# Designing a nanobody against a Cro/CI family regulator

A methionine on a helix sits at the heart of this site, with several nanobody side chains gathered around it. It belongs to the target, a Cro/CI family transcriptional regulator from a Gammaproteobacteria bacterium. All structures and binding effects described here are computed, and none is measured.

Target sequence: MQGVPLKQLVAELGPAKVGKMLGVSHQGITKAVEAGRDIVITLLSDGKAKGVERSEFPKAKKKAAPD

Starting nanobody: DVQLVESGGGLVQAGGSLRVSCAASGRTSDIIVVGWFRQAPGKEREFVAAIIWGGRSTYYADSVKGRFTISRDSAKNTVYLQMNSLKPEDTAVYYCAAIEVTDDENDDDYEPANYWGQGTQVTVSS

Modelled complex:
């Protein structure tokens, strides 16, 4: 199983097609990309696509300082 | 509808090469991804490689990286899997699959359509 970054897939197909592939609105796809969410897309053994969000535990804190 | 037909399977010695093909016909304009999967006897079907139909990006399972290359010929609506440095563990039925989504703007209703070919046998002898 491997993953394609959501951002890369959206750059190639556009948010509408990626949203349809994953069952998510194109607005939801656009917001996830704009927020920099670490989501990878995987093709399952049945040929369907699934998104998996990667997050560290604990989360990296270097960029979290408020201004 | 989309129809997928694989061809090019056969018997090959370990270390050899083989190219399998997946010809797509019918209403192919809405295909967005074509992939190759394989299933060895007694094992679950596993992902091998995929290509983004509208772009050129390709993706591979770790077990085949550096040995297999997926490509397409847009003039023929055909996707190829070039398999080099073959090993006995690559023995399997190889299937191509496609994901189709339409351009209709209604976000509420869409399920992607999935299509599969019949499979082509690849046998790698030691």
């Amino acid at each position: 199983m491997q993953g394609v970054p959501l951002k890369q897939l959206v750059a190639e197909l556009g948010p509408a097609k990626v949203g349809k592939m994953l069952g998510v609105s194109h607005q939801g796809i656009t917001k996830a990309v704009e927020a920099g969410r670490d989501i990878v897309i995987t093709l399952l053994s049945d040929g369907k696509a699934k998104g998996v969000e990667r997050s560290e535990f604990p989360k990296a804190k270097k960029k979290a300082a408020p201004d | 509808d989309v129809q997928l037909v694989e061809s090019g399977g056969g018997l090959v010695q370990a270390g050899g090469s083989l190219r399998v093909s997946c010809a797509a016909s019918g209403r192919t304009s809405d295909i967005i991804v074509v992939g190759w999967f394989r299933q060895a006897p007694g094992k679950e079907r596993e992902f091998v490689a995929a290509i983004i139909w509208g772009g050129r990006s390709t993706y591979y399972a770790d077990s085949v990286k550096g040995r297999f290359t997926i490509s397409r010929d847009s003039a023929k609506n055909t996707v190829y899997l070039q398999m080099n440095s073959l090993k006995p563990e690559d023995t399997a039925v190889y299937y191509c699959a496609a994901i189709e989504v339409t351009d209709d703007e209604n976000d509420d209703d869409y399920e992607p359509a999935n299509y599969w070919g019949q499979g082509t046998q690849v046998t790698v002898s030691s």

Numbering runs sequentially along each chain, without an antibody scheme. Each round changes the running best, initially the starting nanobody, and only improvements are carried forward.

## The CDR loops and the target's helices

Q: In round 1, tell me if Y59N with D103R compromises binding.

A: Yes, predicted binding is severely compromised. Y59 in CDR2 rests on target V4 and hydrogen-bonds to Q8, while D103 in CDR3 grazes target K17 and K20. The variant has no reliable pose. Arginine might be repelled by those lysines, but the paired changes prevent assigning blame.

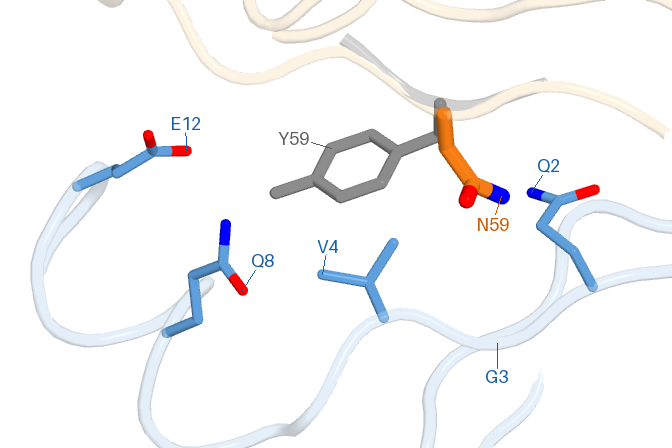
Y59N laid onto the earlier pose near target V4 and Q8, with the old side chain gray, the new one orange and target residues blue. In every panel, a dashed line is a polar contact in that particular model; the text counts only contacts that most of the models share.

Q: Suppose T102Q were present in round 2. Would the nanobody become a poorer binder?

A: No, it is predicted to be about as good. Either residue at this CDR3 position hydrogen-bonds through its backbone to target K20, which probably makes the side chain secondary. Another backbone bond to K20 passes from binder D104 to E105.

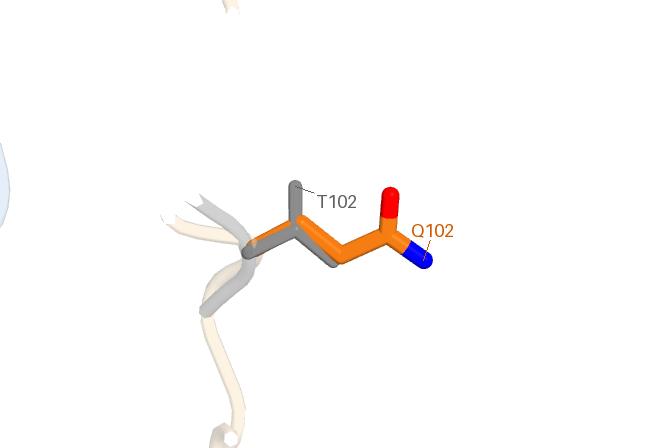
T102Q, with no target residue close enough to be drawn.

Q: Is the binder improved by I99V in round 3?

A: It appears not; predicted binding worsens. I99 in CDR3 lies against target M21, the central methionine. Valine is one carbon smaller and may leave a gap there, though the variant yields no dependable pose to check.

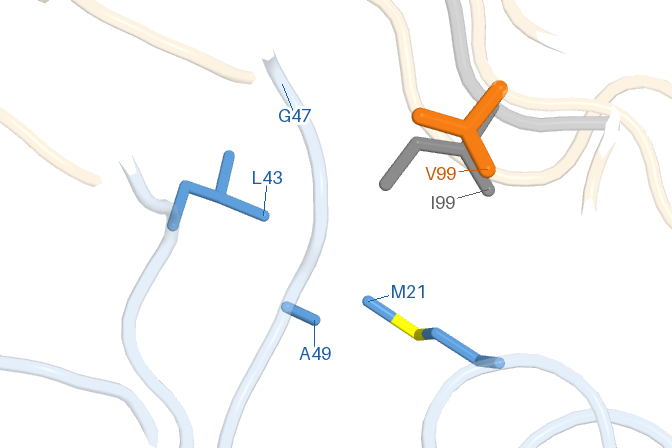
I99V with target M21, L43, G47 and A49.

## CDR2 and the target's N-terminal end

Q: What's the binding outcome of A50M in round 4?

A: A predicted improvement, so M50 joins the running best. A50 in CDR2 hardly reaches target L43, whereas methionine contacts both L43 and V4, plausibly filling a hydrophobic space. Binder V33 also meets L43. Binder Y59 shifts from target V4 and Q8 to Q2 and G3, and binder I52 leaves target E12.

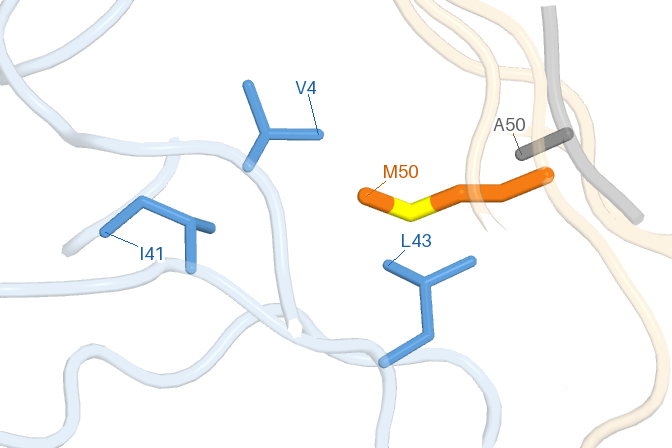
A50M with target V4, I41 and L43.

Q: So if I introduce I52Y in round 5, does binding go down?

A: Yes, it drops in the prediction. I52 in CDR2 nestles against target L9 and L13. Tyrosine keeps L9, loses L13 and reaches V4 and M21, while binder I32 gains target K17. The ring may suit this leucine patch less well than a compact aliphatic group.

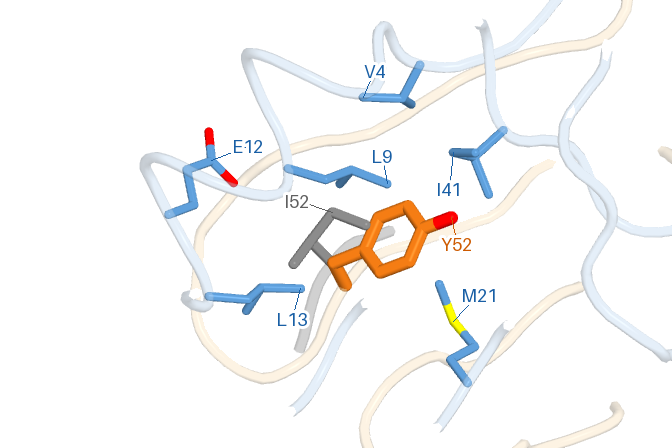
I52Y with target V4, L9, L13 and M21.

Q: If Y59F were made in round 6, would binding suffer?

A: No, it is expected to hold steady. Phenylalanine still lies on target Q2 and G3 but lacks tyrosine's hydrogen bond to the Q2 backbone. That bond apparently contributes little.

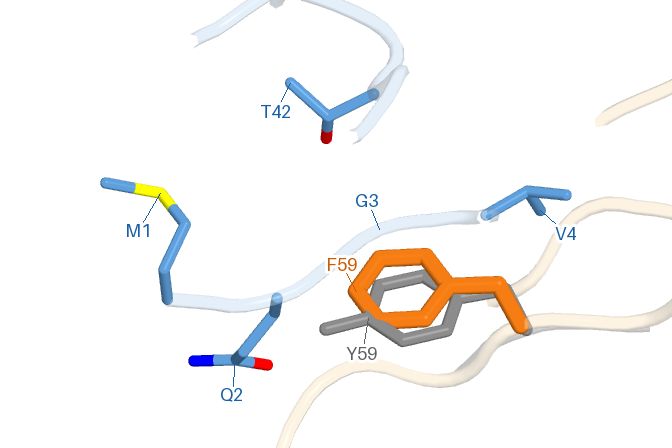
Y59F with target Q2, G3 and V4.

## Around the rim of the site

Q: In round 7, tell me if G55D with N114D compromises binding.

A: Yes, the predicted loss is large, and no credible pose emerges. G55 in CDR2 skims target E12, and N114 in CDR3 hydrogen-bonds to the backbone of target G47. The new negative charges could be repelled by target E12 and D46, but either change might be responsible.

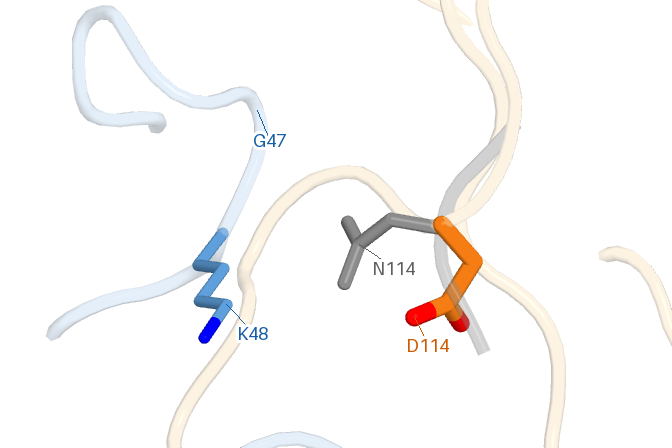
N114D laid onto the earlier pose beside target G47 and K48.

Q: Suppose N114P were present in round 8. Would this be a poorer binder?

A: No, it is modelled as about equal. Proline replaces the hydrogen bond to target G47 with simple packing, suggesting that the bond is dispensable. Binder M50 gains target T42, while binder Y110 leaves target G23, V24 and S25.

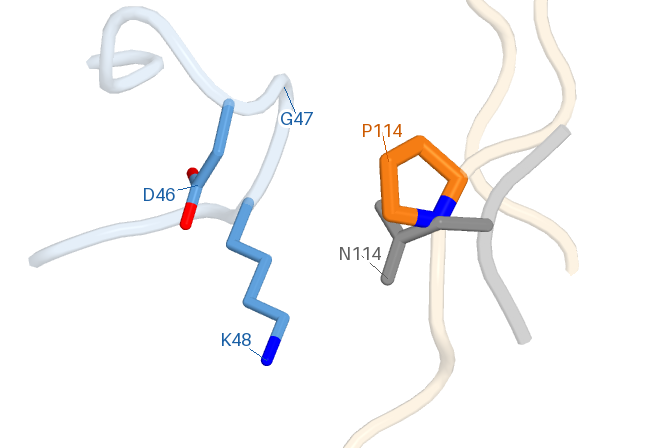
N114P with target D46, G47 and K48.

Q: Is the binder improved by I52P with P112E in round 9?

A: It appears not; computed binding weakens. P52 retains isoleucine's contacts with target L9 and L13. In CDR3, P112 sits against target M21, but glutamate only brushes M21, K48 and A49. Binder V33 picks up M21, while binder F37 and V101 lose target L44 and K17, respectively. Trading nonpolar contact for a charge beside methionine may hurt, though neither change is isolated.

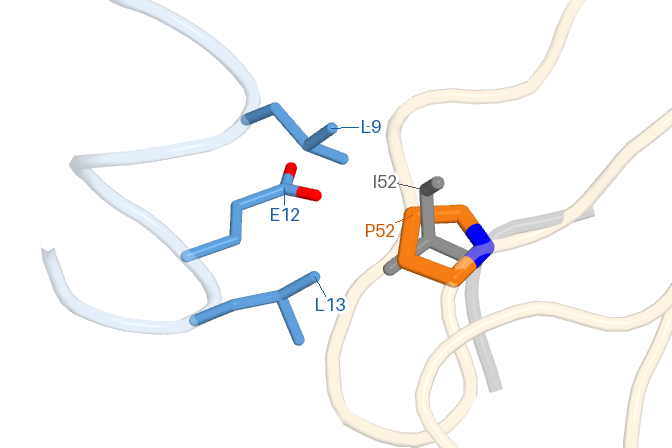
I52P with target L9, E12 and L13.

Q: What's the binding outcome of Y59Q with Y110D in round 10?

A: No meaningful shift is predicted. Q59 stays against target Q2 and G3 without tyrosine's hydrogen bond. Y110 in CDR3 covers target G23, V24 and S25, whereas aspartate merely grazes K20. Unless the effects cancel, neither ring seems essential.

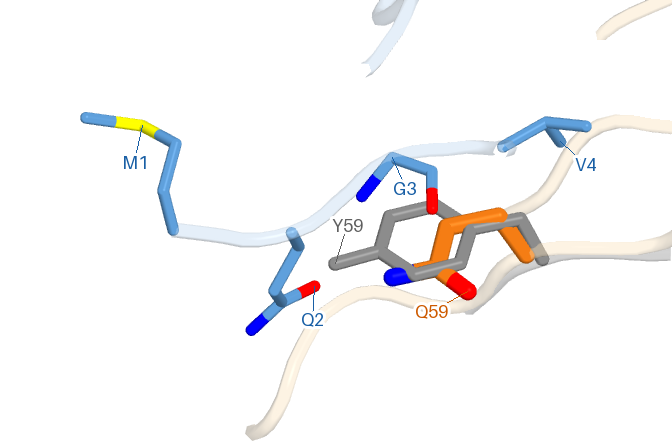
Y59Q with target Q2, G3 and V4.

Q: So if I introduce T102Q with N114Y in round 11, does binding go down?

A: No, predicted binding goes up, and both changes enter the running best. Q102 keeps the backbone bond to target K20. Y114 exchanges asparagine's hydrogen bond to target G47 for packing across G47 and K48. Since T102Q alone was neutral earlier, tyrosine is the likelier contributor, although it is not tested alone.

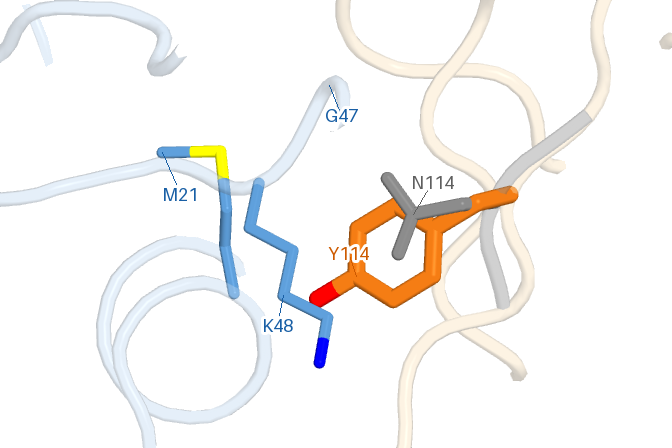
N114Y with target M21, G47 and K48.

## CDR3 beside target M21 and G47

Q: If V101P were made in round 12, would binding suffer?

A: Yes, it is predicted to suffer greatly. V101 fits against target K17, K20 and M21, and the proline variant has no trustworthy pose. Proline restricts the backbone and removes its amide hydrogen, so it may distort the stretch of CDR3 that bonds to K20.

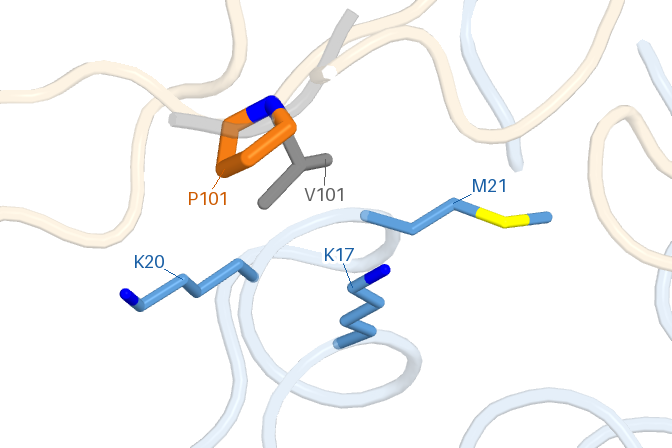
V101P with target K17, K20 and M21.

Q: In round 13, tell me if I99L compromises binding.

A: Yes, modelled binding is compromised. Leucine still touches target M21, but framework residue F37 loses target L44 and G47. With valine also worse, isoleucine's particular size and branching seem to matter.

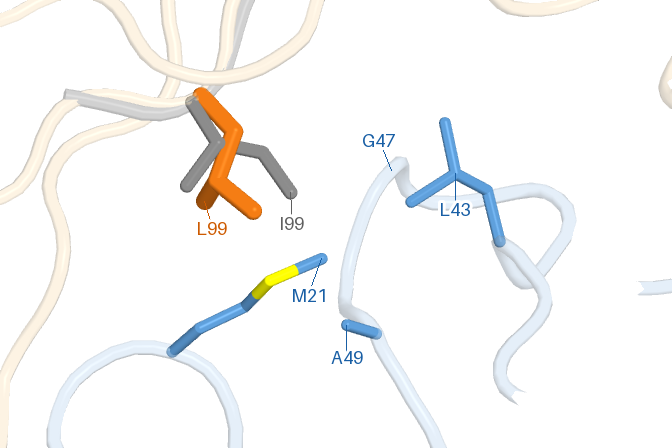
I99L with target M21, L43, G47 and A49.

Q: Suppose Y114F were present in round 14. Would this be a poorer binder?

A: Yes, a far poorer one by prediction. The ring still covers target G47 and K48, yet binder V33 loses target L43, binder P112 loses target M21, and framework R45 loses its bond to the target S45 backbone. Only a hydroxyl is removed, and the local contacts do not explain why so much follows.

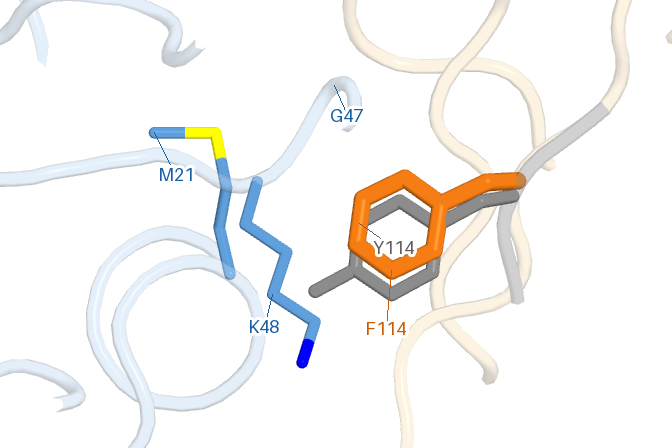
Y114F with target M21, G47 and K48.

## Along CDR2

Q: Is the binder improved by Y59N in round 15?

A: It appears so; predicted binding strengthens, and N59 joins the running best. Y59 here touches target M1, Q2, G3 and T42 and bonds to the Q2 backbone. Asparagine keeps Q2 and G3 and bonds to the G3 backbone instead, perhaps a better fit for its short amide. Binder M50 swaps target V4 for T42, and the binder S57 backbone gains a bond to target E12. Round 1's loss may therefore reflect D103R or the different surrounding sequence.

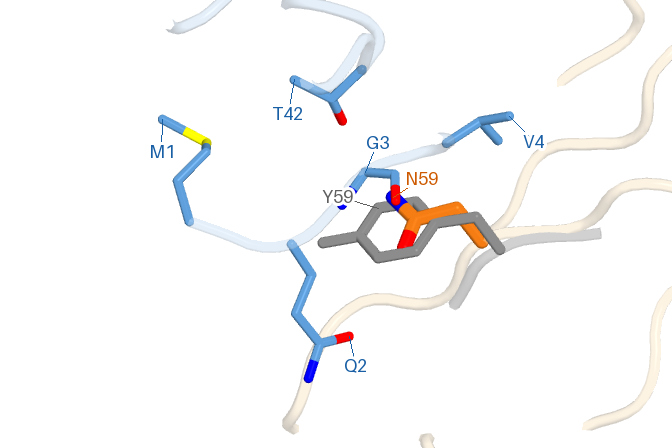
Y59N with target M1, Q2, G3 and T42.

Q: What's the binding outcome of I52Y on this running best, in round 16?

A: A predicted reduction. Tyrosine now keeps both target L9 and L13 while adding V4 and M21. Binder I32 gains target K17, and binder K65 bonds to target Q2. Losing L13 thus cannot explain both tyrosine results; the contacts give no clear cause, though excess bulk remains plausible.

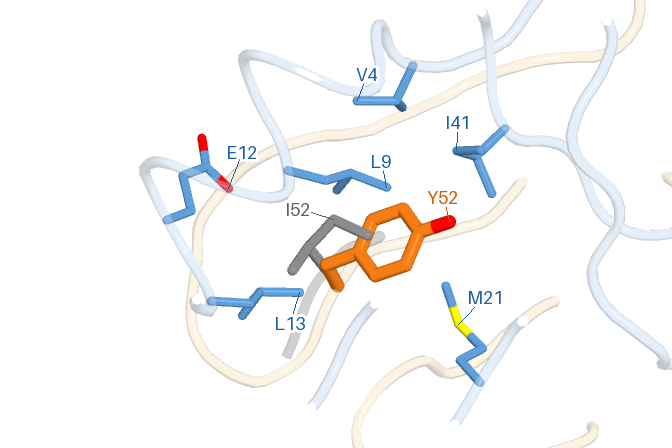
I52Y with target V4, L9, L13 and M21.

Q: So if I introduce G54A in round 17, does binding go down?

A: No, it is predicted to hold steady. Neither residue at this CDR2 position makes lasting contact with the target, so the added methyl probably has little to affect. Binder Y110 gains target K20 without evident benefit.

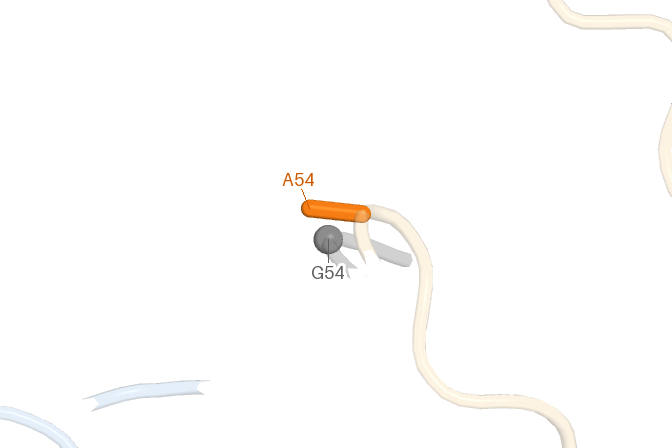
G54A, with no target residue near enough to be drawn.

## The whole interface

The overall best carries A50M, Y59N, T102Q and N114Y. It is predicted to bind far better than the starting nanobody, with moderate confidence in the modelled interface.

Final nanobody: DVQLVESGGGLVQAGGSLRVSCAASGRTSDIIVVGWFRQAPGKEREFVAMIIWGGRSTNYADSVKGRFTISRDSAKNTVYLQMNSLKPEDTAVYYCAAIEVQDDENDDDYEPAYYWGQGTQVTVSS

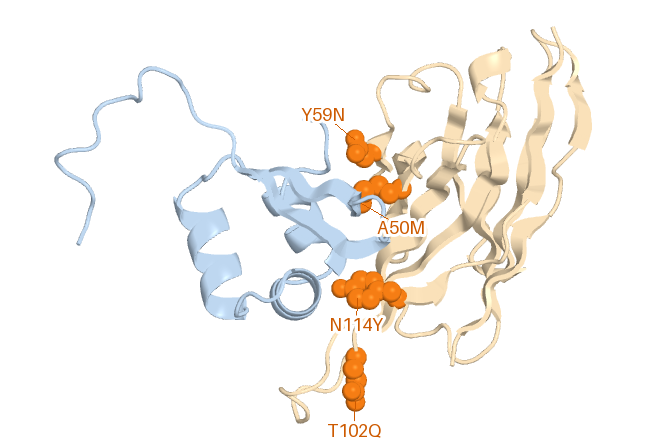
The final complex, with the target pale blue, the binder pale orange and side chains that differ from the start as orange spheres.

The predictions favor closely fitted nonpolar side chains around target M21, supplied by binder I32, I99, V101 and P112. They prefer compact I52 against target L9 and L13, and the longer M50 reaching target L43 alongside binder V33, F37 and F47.

Around this core, they favor a short amide at binder position 59 for the target G3 backbone, and tyrosine at 114 over target G47 and K48. The favored design also retains hydrogen bonds from the CDR3 backbone to target K20, from binder S57 to target Q8 and E12, and from binder R45 to the target S45 backbone. Binder positions 54 and 102 appear tolerant of the changes tried.

The predictions argue against tyrosine at binder position 52, valine or leucine at 99, proline at 101 and phenylalanine at 114. New charges at 55, 103, 112 and 114 deserve caution, though each appears only in a paired change. Throughout, the computed results seem to reward fit more than added contact.